Scientist: The target is a DUF6881 domain-containing protein from Naumannella halotolerans. Its site combines hydrophobic strand residues with largely acidic loops and a helix. The binder is an antibody Fv, numbered sequentially along each chain.

Target: MAKANHYIRVRWIHEYEELPVELYSELDSQGWELRKVEVFAGGRSQAADAYGGAGDTRLGGEPVLPIDEIALDPQFKPEFVDRREFEDAWRCARRSVARWAS

Starting Fv: VH: QVQLQQSGTELVMPGASVKMSCKASGYIDKYPTMHWVKQRPGQGLEWIGSIFMHIGRASHNEKFKGKATLTVDESSSTAYMQLSSLTSEDSAVYFCSREGLYHPQLDYWGQGTSVTVSS VL: DIVLTQSPAILSVSPGERVSFSCRASQNIGKSGHWYQQRTNESPRLIIKYVPTLESGIPSRFSGSGSGTDFTLSINSVESEDIADYYCQQDDFGPSTFGGGTKLELK

Modelled complex:
């Protein structure tokens, strides 16, 4: 059976301005992150891939759980998103290239 | 493989303070939370508090506010717990344990730090 | 704070017997009961995460069930390596809390 990449968006409910409020992930069939976008309060966002990331954003070092397991914790509201929604978030984050520490 | 290495055994005087460490090695998710758990000899597990390793913000069991102070050094992936105004009730093994992003369970545990408050 | 009451305090069994551990929460915690094993002189080890989900690497003889206020951990055929203390935990409401533990020992 073909196993394609899939995309999730996780809303993270917390009161800390230093932590992202949404995380988008492009995941392989085993749940490893291939690309990630973190969205912070106020709308700024940061992206990461295998070659690095903006600010302190980086790919996870363990497979991401299935979304129905993530949802067991009420601080997280995960959902599948399509590639277009992910790519829109990715492009938005990458448009801020001047803010990346390069 | 994540590993948590805790500092060594402490023998301390009543009224003193002690600071112990928990160093994370192997791969560490960006947003792990480090938890601290107390176990007195022959007793069960008691949650002390937790700290976001990335941002250094702590939450405490109300029972341990004023007793335990949680801090981190993110650059060395090391969490610290300081216990103050020690009494014999503080004699215990203290564990650190990791909660990963999206994982509220404590899936990795340190080996424990034994604290003995002498009389 | 949510109180978790484990019973019995001690379970004495022979190898091969089925055993069940009980954990009762003072209020409804949904499926947010977790179970840990602690062998003598070792750190705790996660075995059940969000009942009934078995942690990776844990033998299939372990199982968890329940929801709300009543949670059960079961071992369908006890082996000598299962001799340990077992703790339930909740972490959805207020400060995280553990049960008092149940000791599994050989007859």
């Amino acid at each position: 059976m073909a196993k394609a990449n899939h995309y999730i968006r996780v809303r993270w409910i917390h009161e800390y301005e230093e932590l992202p409020v949404e995380l988008y992930s492009e995941l392989d069939s085993q749940g490893w992150e291939l690309r990630k976008v973190e969205v912070f309060a106020g709308g700024r966002s940061q992206a990461a891939d295998a070659y690095g990331g903006a600010g302190d954003t980086r790919l996870g070092g363990e497979p991401v759980l299935p979304i129905d397991e993530i949802a067991l914790d009420p601080q997280f509201k995960p959902e599948f998103v399509d590639r277009r929604e992910f790519e829109d978030a990715w492009r938005c984050a990458r448009r801020s290239v001047a803010r990346w520490a390069s | 493989q994540v590993q948590l290495q805790q500092s060594g055994t402490e023998l301390v005087m009543p009224g003193a303070s002690v600071k112990m460490s928990c160093k994370a090695s192997g791969y560490i998710d960006k947003y792990p939370t480090m938890h601290w758990v107390k176990q007195r000899p022959g007793q069960g597990l008691e949650w002390i508090g937790s700290i976001f390793m990335h941002i250094g913000r702590a939450s405490h069991n109300e029972k341990f506010k004023g007793k335990a102070t949680l801090t981190v050094d993110e650059s060395s992936s090391t969490a610290y717990m300081q216990l103050s105004s020690l009494t014999s009730e503080d004699s215990a093994v203290y564990f650190c344990s990791r909660e990963g992003l999206y994982h509220p369970q404590l899936d990795y545990w340190g080996q424990g730090t034994s604290v003995t408050v002498s009389s | 704070d949510i109180v978790l009451t484990q019973s019995p305090a001690i379970l004495s069994v022979s190898p091969g017997e089925r055993v069940s551990f009980s954990c009762r929460a003072s209020q409804n915690i949904g499926k947010s009961g977790h179970w840990y094993q602690q062998r003598t002189n070792e750190s705790p080890r996660l075995i059940i995460k969000y009942v009934p989900t078995l942690e990776s690497g844990i033998p299939s003889r372990f199982s968890g069930s329940g929801s709300g206020t009543d949670f059960t951990l079961s071992i369908n055929s006890v082996e000598s390596e299962d001799i340990a203390d077992y703790y339930c935990q909740q972490d959805d409401f207020g400060p995280s809390t553990f049960g008092g533990g149940t000791k599994l020992e050989l007859k």

Colleague: The structures and binding effects we discuss are all computed, not measured. Each candidate is compared with the reference, the best design so far.

Scientist: VH Y102, in CDR-H3, rests against target V10, V64, I70 and F76. What does Y102M do?

Colleague: It is predicted to bind far more weakly, and no reliable binding arrangement emerges. Methionine is hydrophobic, but probably cannot fill this patch as a broad, rigid ring does.

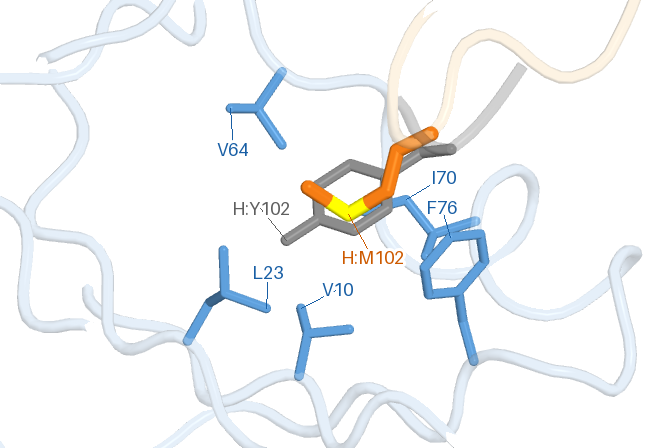
VH Y102M near target V10, V64, I70 and F76, with the old side chain gray, the new orange and target residues blue. Dashes in these pictures mark polar contacts in a single prediction; the discussion ignores those that don't recur across predictions.

Scientist: VH S59, in CDR-H2, has no lasting target contact. What about S59L?

Colleague: That candidate scores far below the reference and cannot be placed with confidence. The contacts don't explain why.

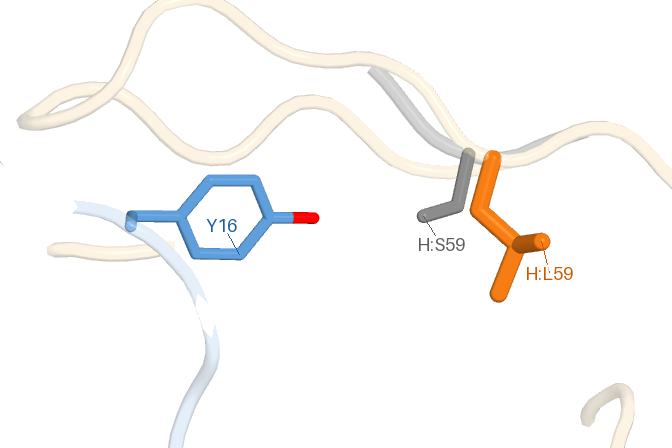
VH S59L overlaid on the reference pose, beside target Y16.

Scientist: Take VH Y31Q/I55L. In CDR-H1, Y31 touches target W12, L19 and P20 and hydrogen-bonds to E38. In CDR-H2, I55 meets target Y16, E18 and L19.

Colleague: The modelled interface deteriorates. Glutamine finds no regular partner, leucine keeps only target E18, and VH K30 loses its hydrogen bond to the target D56 backbone. Reduced hydrophobic coverage is a likely cause, though either mutation could be responsible.

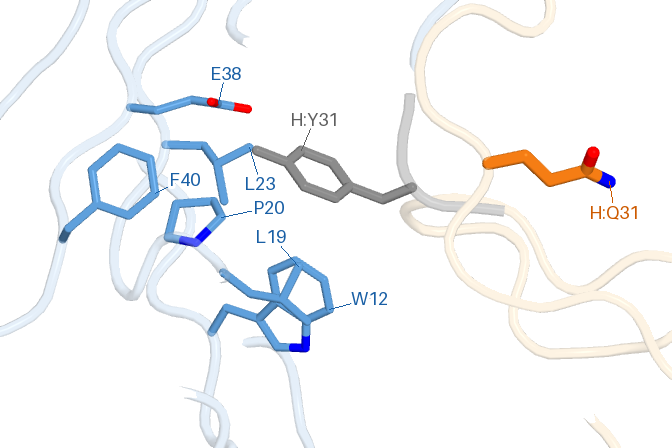
VH Y31Q with target W12, L19, P20 and E38.

Scientist: And VH F52Y/Y102G? F52, in CDR-H2, lies against target Y16 and L19, while VH Y102 covers the hydrophobic patch.

Colleague: The pair underperforms in silico. The Fv sits differently: VH Y52 hydrogen-bonds to the backbone of target D49 and L59, and VH G102 only grazes residues outside the patch. Losing the ring may release the original arrangement, but the two effects aren't separated.

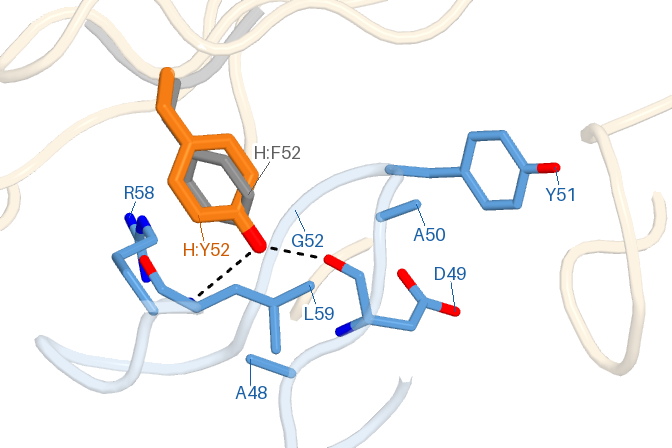
VH F52Y near target D49, G52, R58 and L59, with the reference overlaid on the candidate's pose.

Scientist: Suppose VH Y31T comes with VL Y50A. The first tyrosine contacts target W12, L19, P20 and E38; the second, in CDR-L2, leans on target L72.

Colleague: Predicted binding is much weaker, with no dependable pose. Shrinking both aromatic side chains plausibly removes too much contact surface.

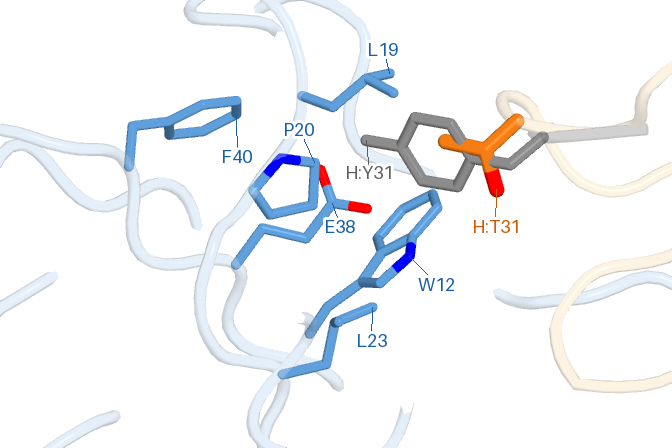
VH Y31T with target W12, L19, P20 and E38.

Scientist: Back to VH S59, which has no regular partner. How does S59Y fare?

Colleague: It scores about level with the reference and isn't kept. The tyrosine hydrogen-bonds to target Y16, perhaps only repaying the cost of displacing water. Size alone therefore seems not to explain the leucine result.

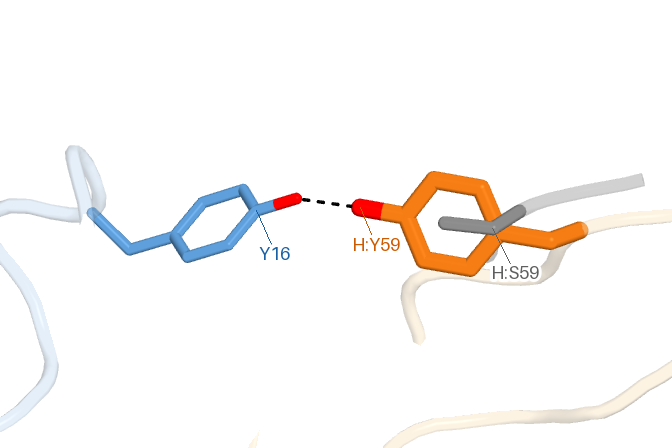
VH S59Y beside target Y16.

Scientist: What if VH Y102, on target V10, V64, I70 and F76, takes the mutation Y102R?

Colleague: The candidate underperforms badly in silico, and its placement is uncertain. Burying a charge among those nonpolar residues would probably be costly.

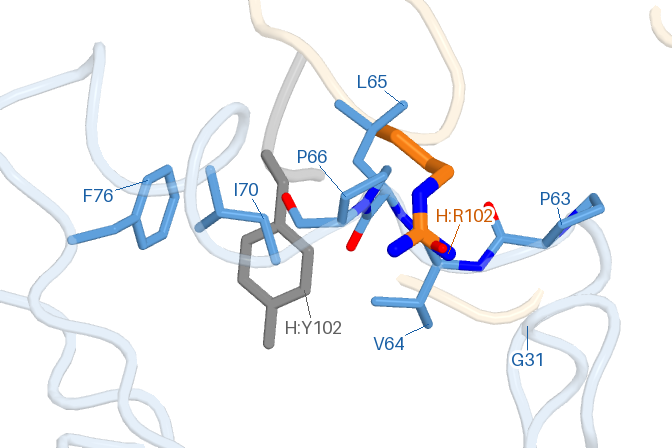
VH Y102R overlaid on the reference pose, near target V64, L65, I70 and F76.

Scientist: VH G100, in CDR-H3, makes no consistent contact. What happens with G100A?

Colleague: It is predicted to bind more tightly and becomes the reference. Alanine merely brushes target E62, so direct contact explains little. Its methyl group may restrict the backbone, steadying VH L101 and Y102 next to it.

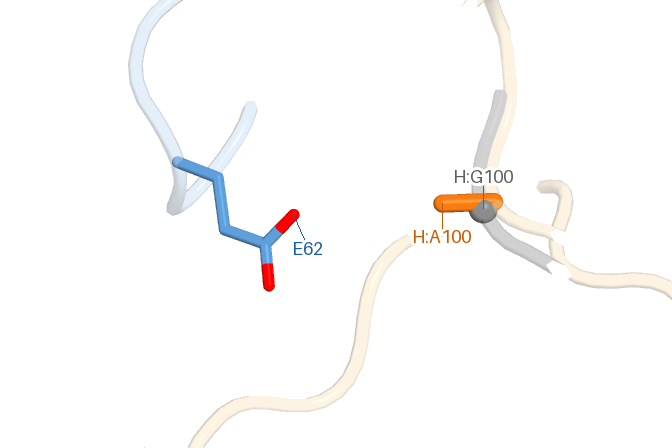
VH G100A beside target E62.

Scientist: Now VH R98K with VL T53R. The CDR-H3 arginine forms a salt bridge with target E62, and the CDR-L2 threonine touches target L72.

Colleague: Together they score below the reference. VL R53 gains a salt bridge to target E69, but VH K98 hardly reaches target E62, and packing against target D56 and D73 thins. The new bridge apparently doesn't cover those losses.

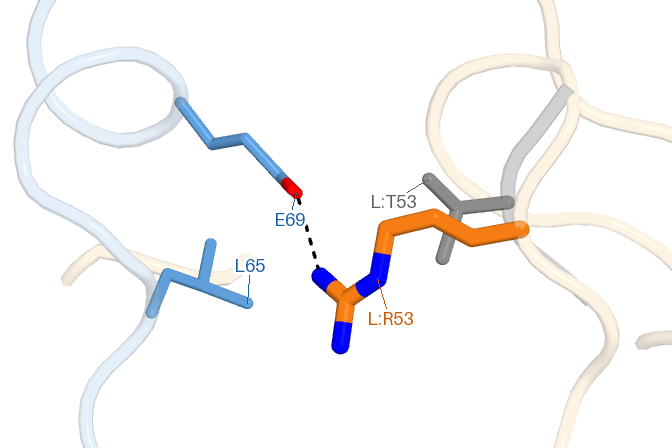
VL T53R near target L65 and E69, with the reference overlaid on the candidate's pose.

Scientist: How about VH F52I with VL T53I? In this reference, the phenylalanine contacts target W12, Y16 and L19, and the threonine target L72.

Colleague: The modelled interface improves, and both mutations join the reference. Yet VH I52 keeps only target Y16, and VL I53 just skims target L72. VH E99 is no longer close to target D73, possibly easing repulsion, but VH D107 now approaches target E62. The contacts don't clearly explain the gain, and neither mutation can be credited alone.

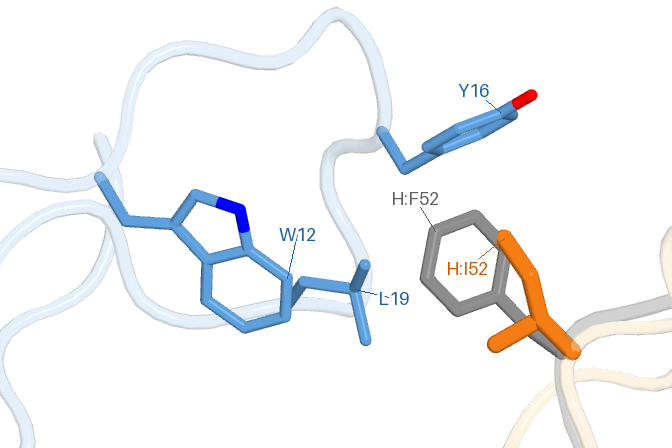
VH F52I with target W12, Y16 and L19.

Scientist: Consider VH P104Q with VL G94L. The CDR-H3 proline sits against target D73; the CDR-L3 glycine has no stable contact.

Colleague: This candidate is predicted to bind more weakly. Glutamine reaches target D73 and F76, while leucine finds no partner. Proline's hold on the loop's shape may matter more than added contact, though the pair can't establish that.

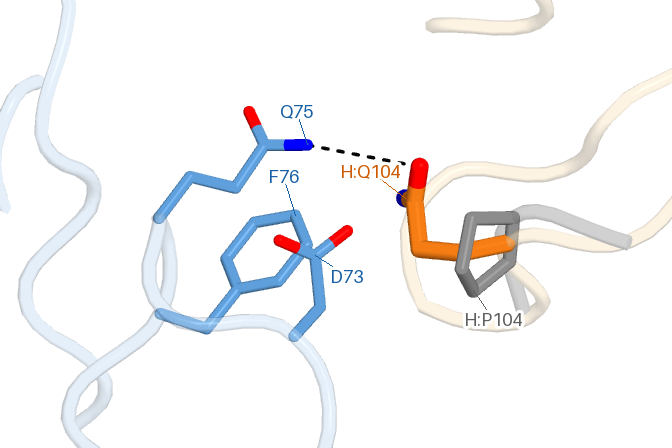
VH P104Q with target D73, Q75 and F76.

Scientist: VH E99, in CDR-H3, only grazes target Q75. What does E99Q give?

Colleague: It underperforms in silico. Glutamine makes no lasting contact, and VH P104 loses target D73. Removing a negative charge near an acidic surface sounds helpful, but this glutamate may help position the loop.

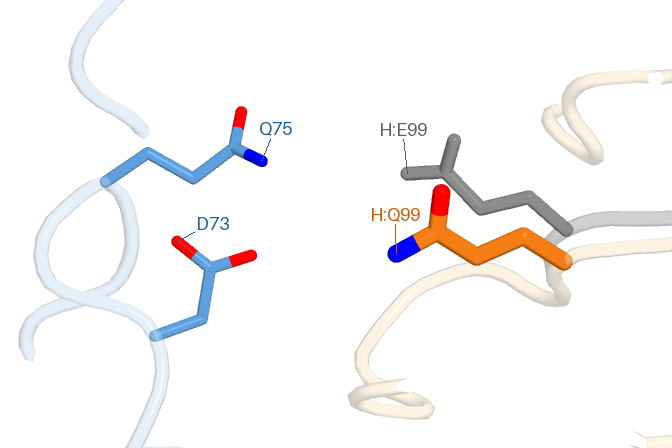
VH E99Q with target D73 and Q75.

Scientist: And VH G56S/P104Q? G56, in CDR-H2, has no regular partner, while the proline touches target D73.

Colleague: The modelled interface deteriorates sharply. The Fv shifts, neither new residue holds a contact, and VH K30 and I52 come away from target R58 and Y16, respectively. Glycine and proline both have unusual backbone preferences, so either replacement could reshape a loop.

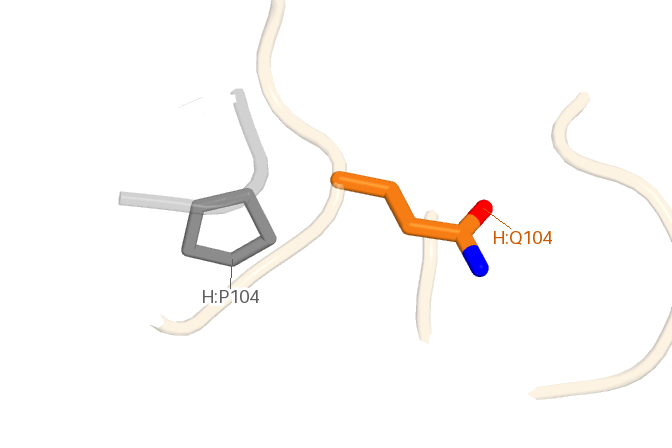
VH P104Q, with the reference overlaid on the candidate's pose and no target residue near enough to draw.

Scientist: What does VH P104Q do alone, replacing that proline beside target D73?

Colleague: It scores far below the reference, with no trustworthy pose. That isolates this mutation as harmful in the predictions, probably through lost loop rigidity. Why the drop is smaller alongside VL G94L is unclear.

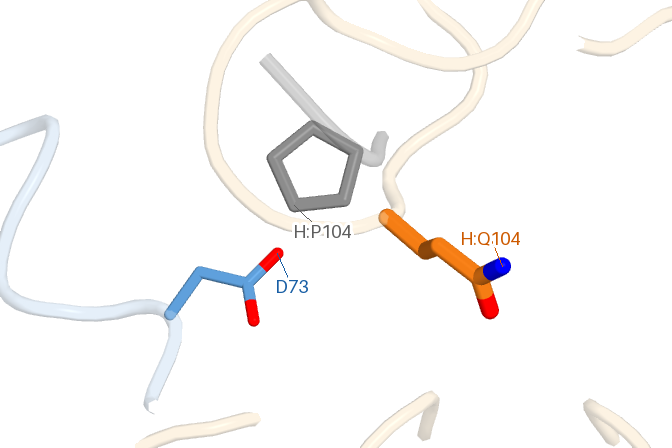
VH P104Q overlaid on the reference pose, beside target D73.

Scientist: Take VH L101F/Y102R. The leucine lies on target W12 and F76, the tyrosine on target V10, V64, I70 and F76.

Colleague: Binding is expected to be far weaker, and the Fv has no convincing placement. Arginine alone was already damaging in an earlier reference, so this says little about phenylalanine.

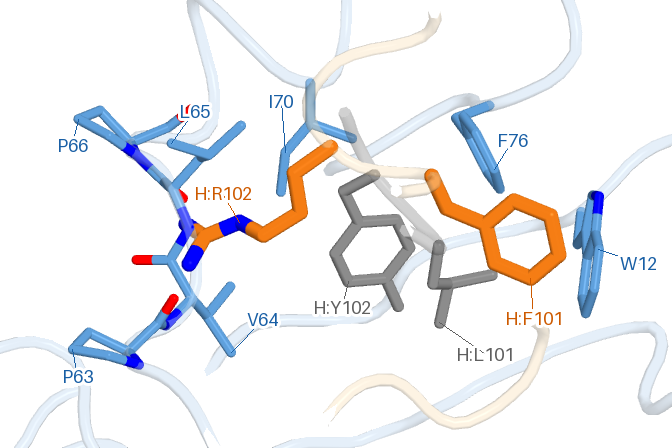
VH L101F/Y102R overlaid on the reference pose, near target W12, V64, I70 and F76.

Scientist: What about VH Y102S, replacing the ring on that same hydrophobic patch?

Colleague: It underperforms by a wide margin in silico, leaving the pose unresolved. Serine retains a hydroxyl, which suggests that tyrosine's value lies largely in its ring.

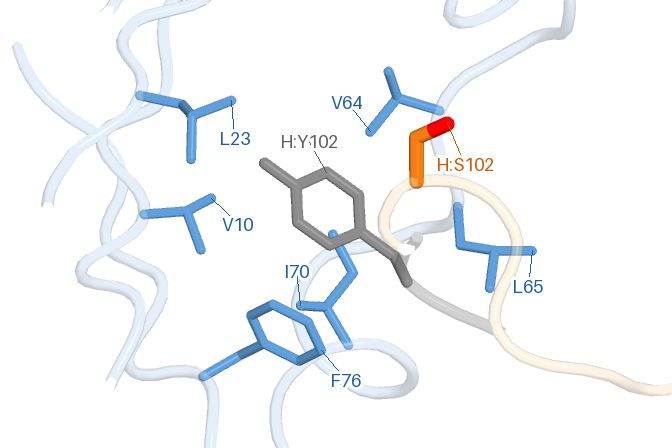
VH Y102S overlaid on the reference pose, near target V10, V64, I70 and F76.

Scientist: Which design comes out best overall?

Colleague: The one carrying VH F52I/G100A and VL T53I. It scores far above the start, and its predicted interface is moderately confident.

Final Fv: VH: QVQLQQSGTELVMPGASVKMSCKASGYIDKYPTMHWVKQRPGQGLEWIGSIIMHIGRASHNEKFKGKATLTVDESSSTAYMQLSSLTSEDSAVYFCSREALYHPQLDYWGQGTSVTVSS VL: DIVLTQSPAILSVSPGERVSFSCRASQNIGKSGHWYQQRTNESPRLIIKYVPILESGIPSRFSGSGSGTDFTLSINSVESEDIADYYCQQDDFGPSTFGGGTKLELK

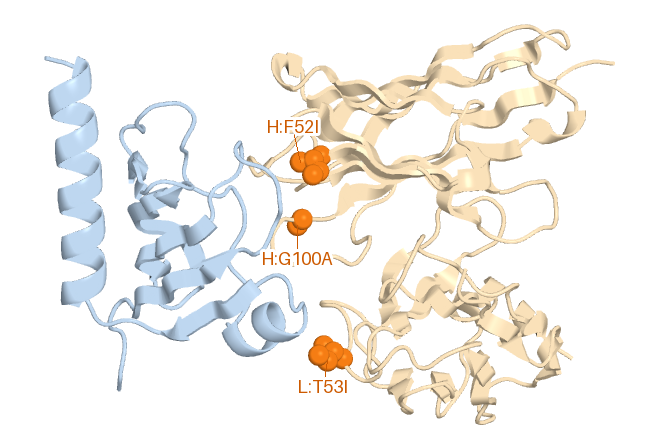
The final complex, with the target pale blue, the binder pale orange, and VH F52I/G100A and VL T53I as orange spheres.

Scientist: So what does this target want from a binder?

Colleague: The predictions favor a hydrophobic centre: an aromatic ring at VH 102 on target V10, V64, I70 and F76, with VH L101 on target W12 and F76. They favor VH A100, P104 and E99 around it, probably to shape the loop.

Further out, they favor keeping tyrosines at VH 31 and VL 50 and isoleucines at VH 52, VH 55 and VL 53, although that evidence comes from paired mutations. Positive side chains meet the acidic rim: VH K30 pairs with target E38 and D56, VH R57 with target E18, and VH R98 with target E62, though the first two are untested by mutation.

The predictions argue against small, flexible or charged replacements at VH 102, glutamine at VH 99 or 104, and leucine at VH 59. An added hydrogen bond or salt bridge is no guarantee of tighter predicted binding, especially when existing contacts are lost.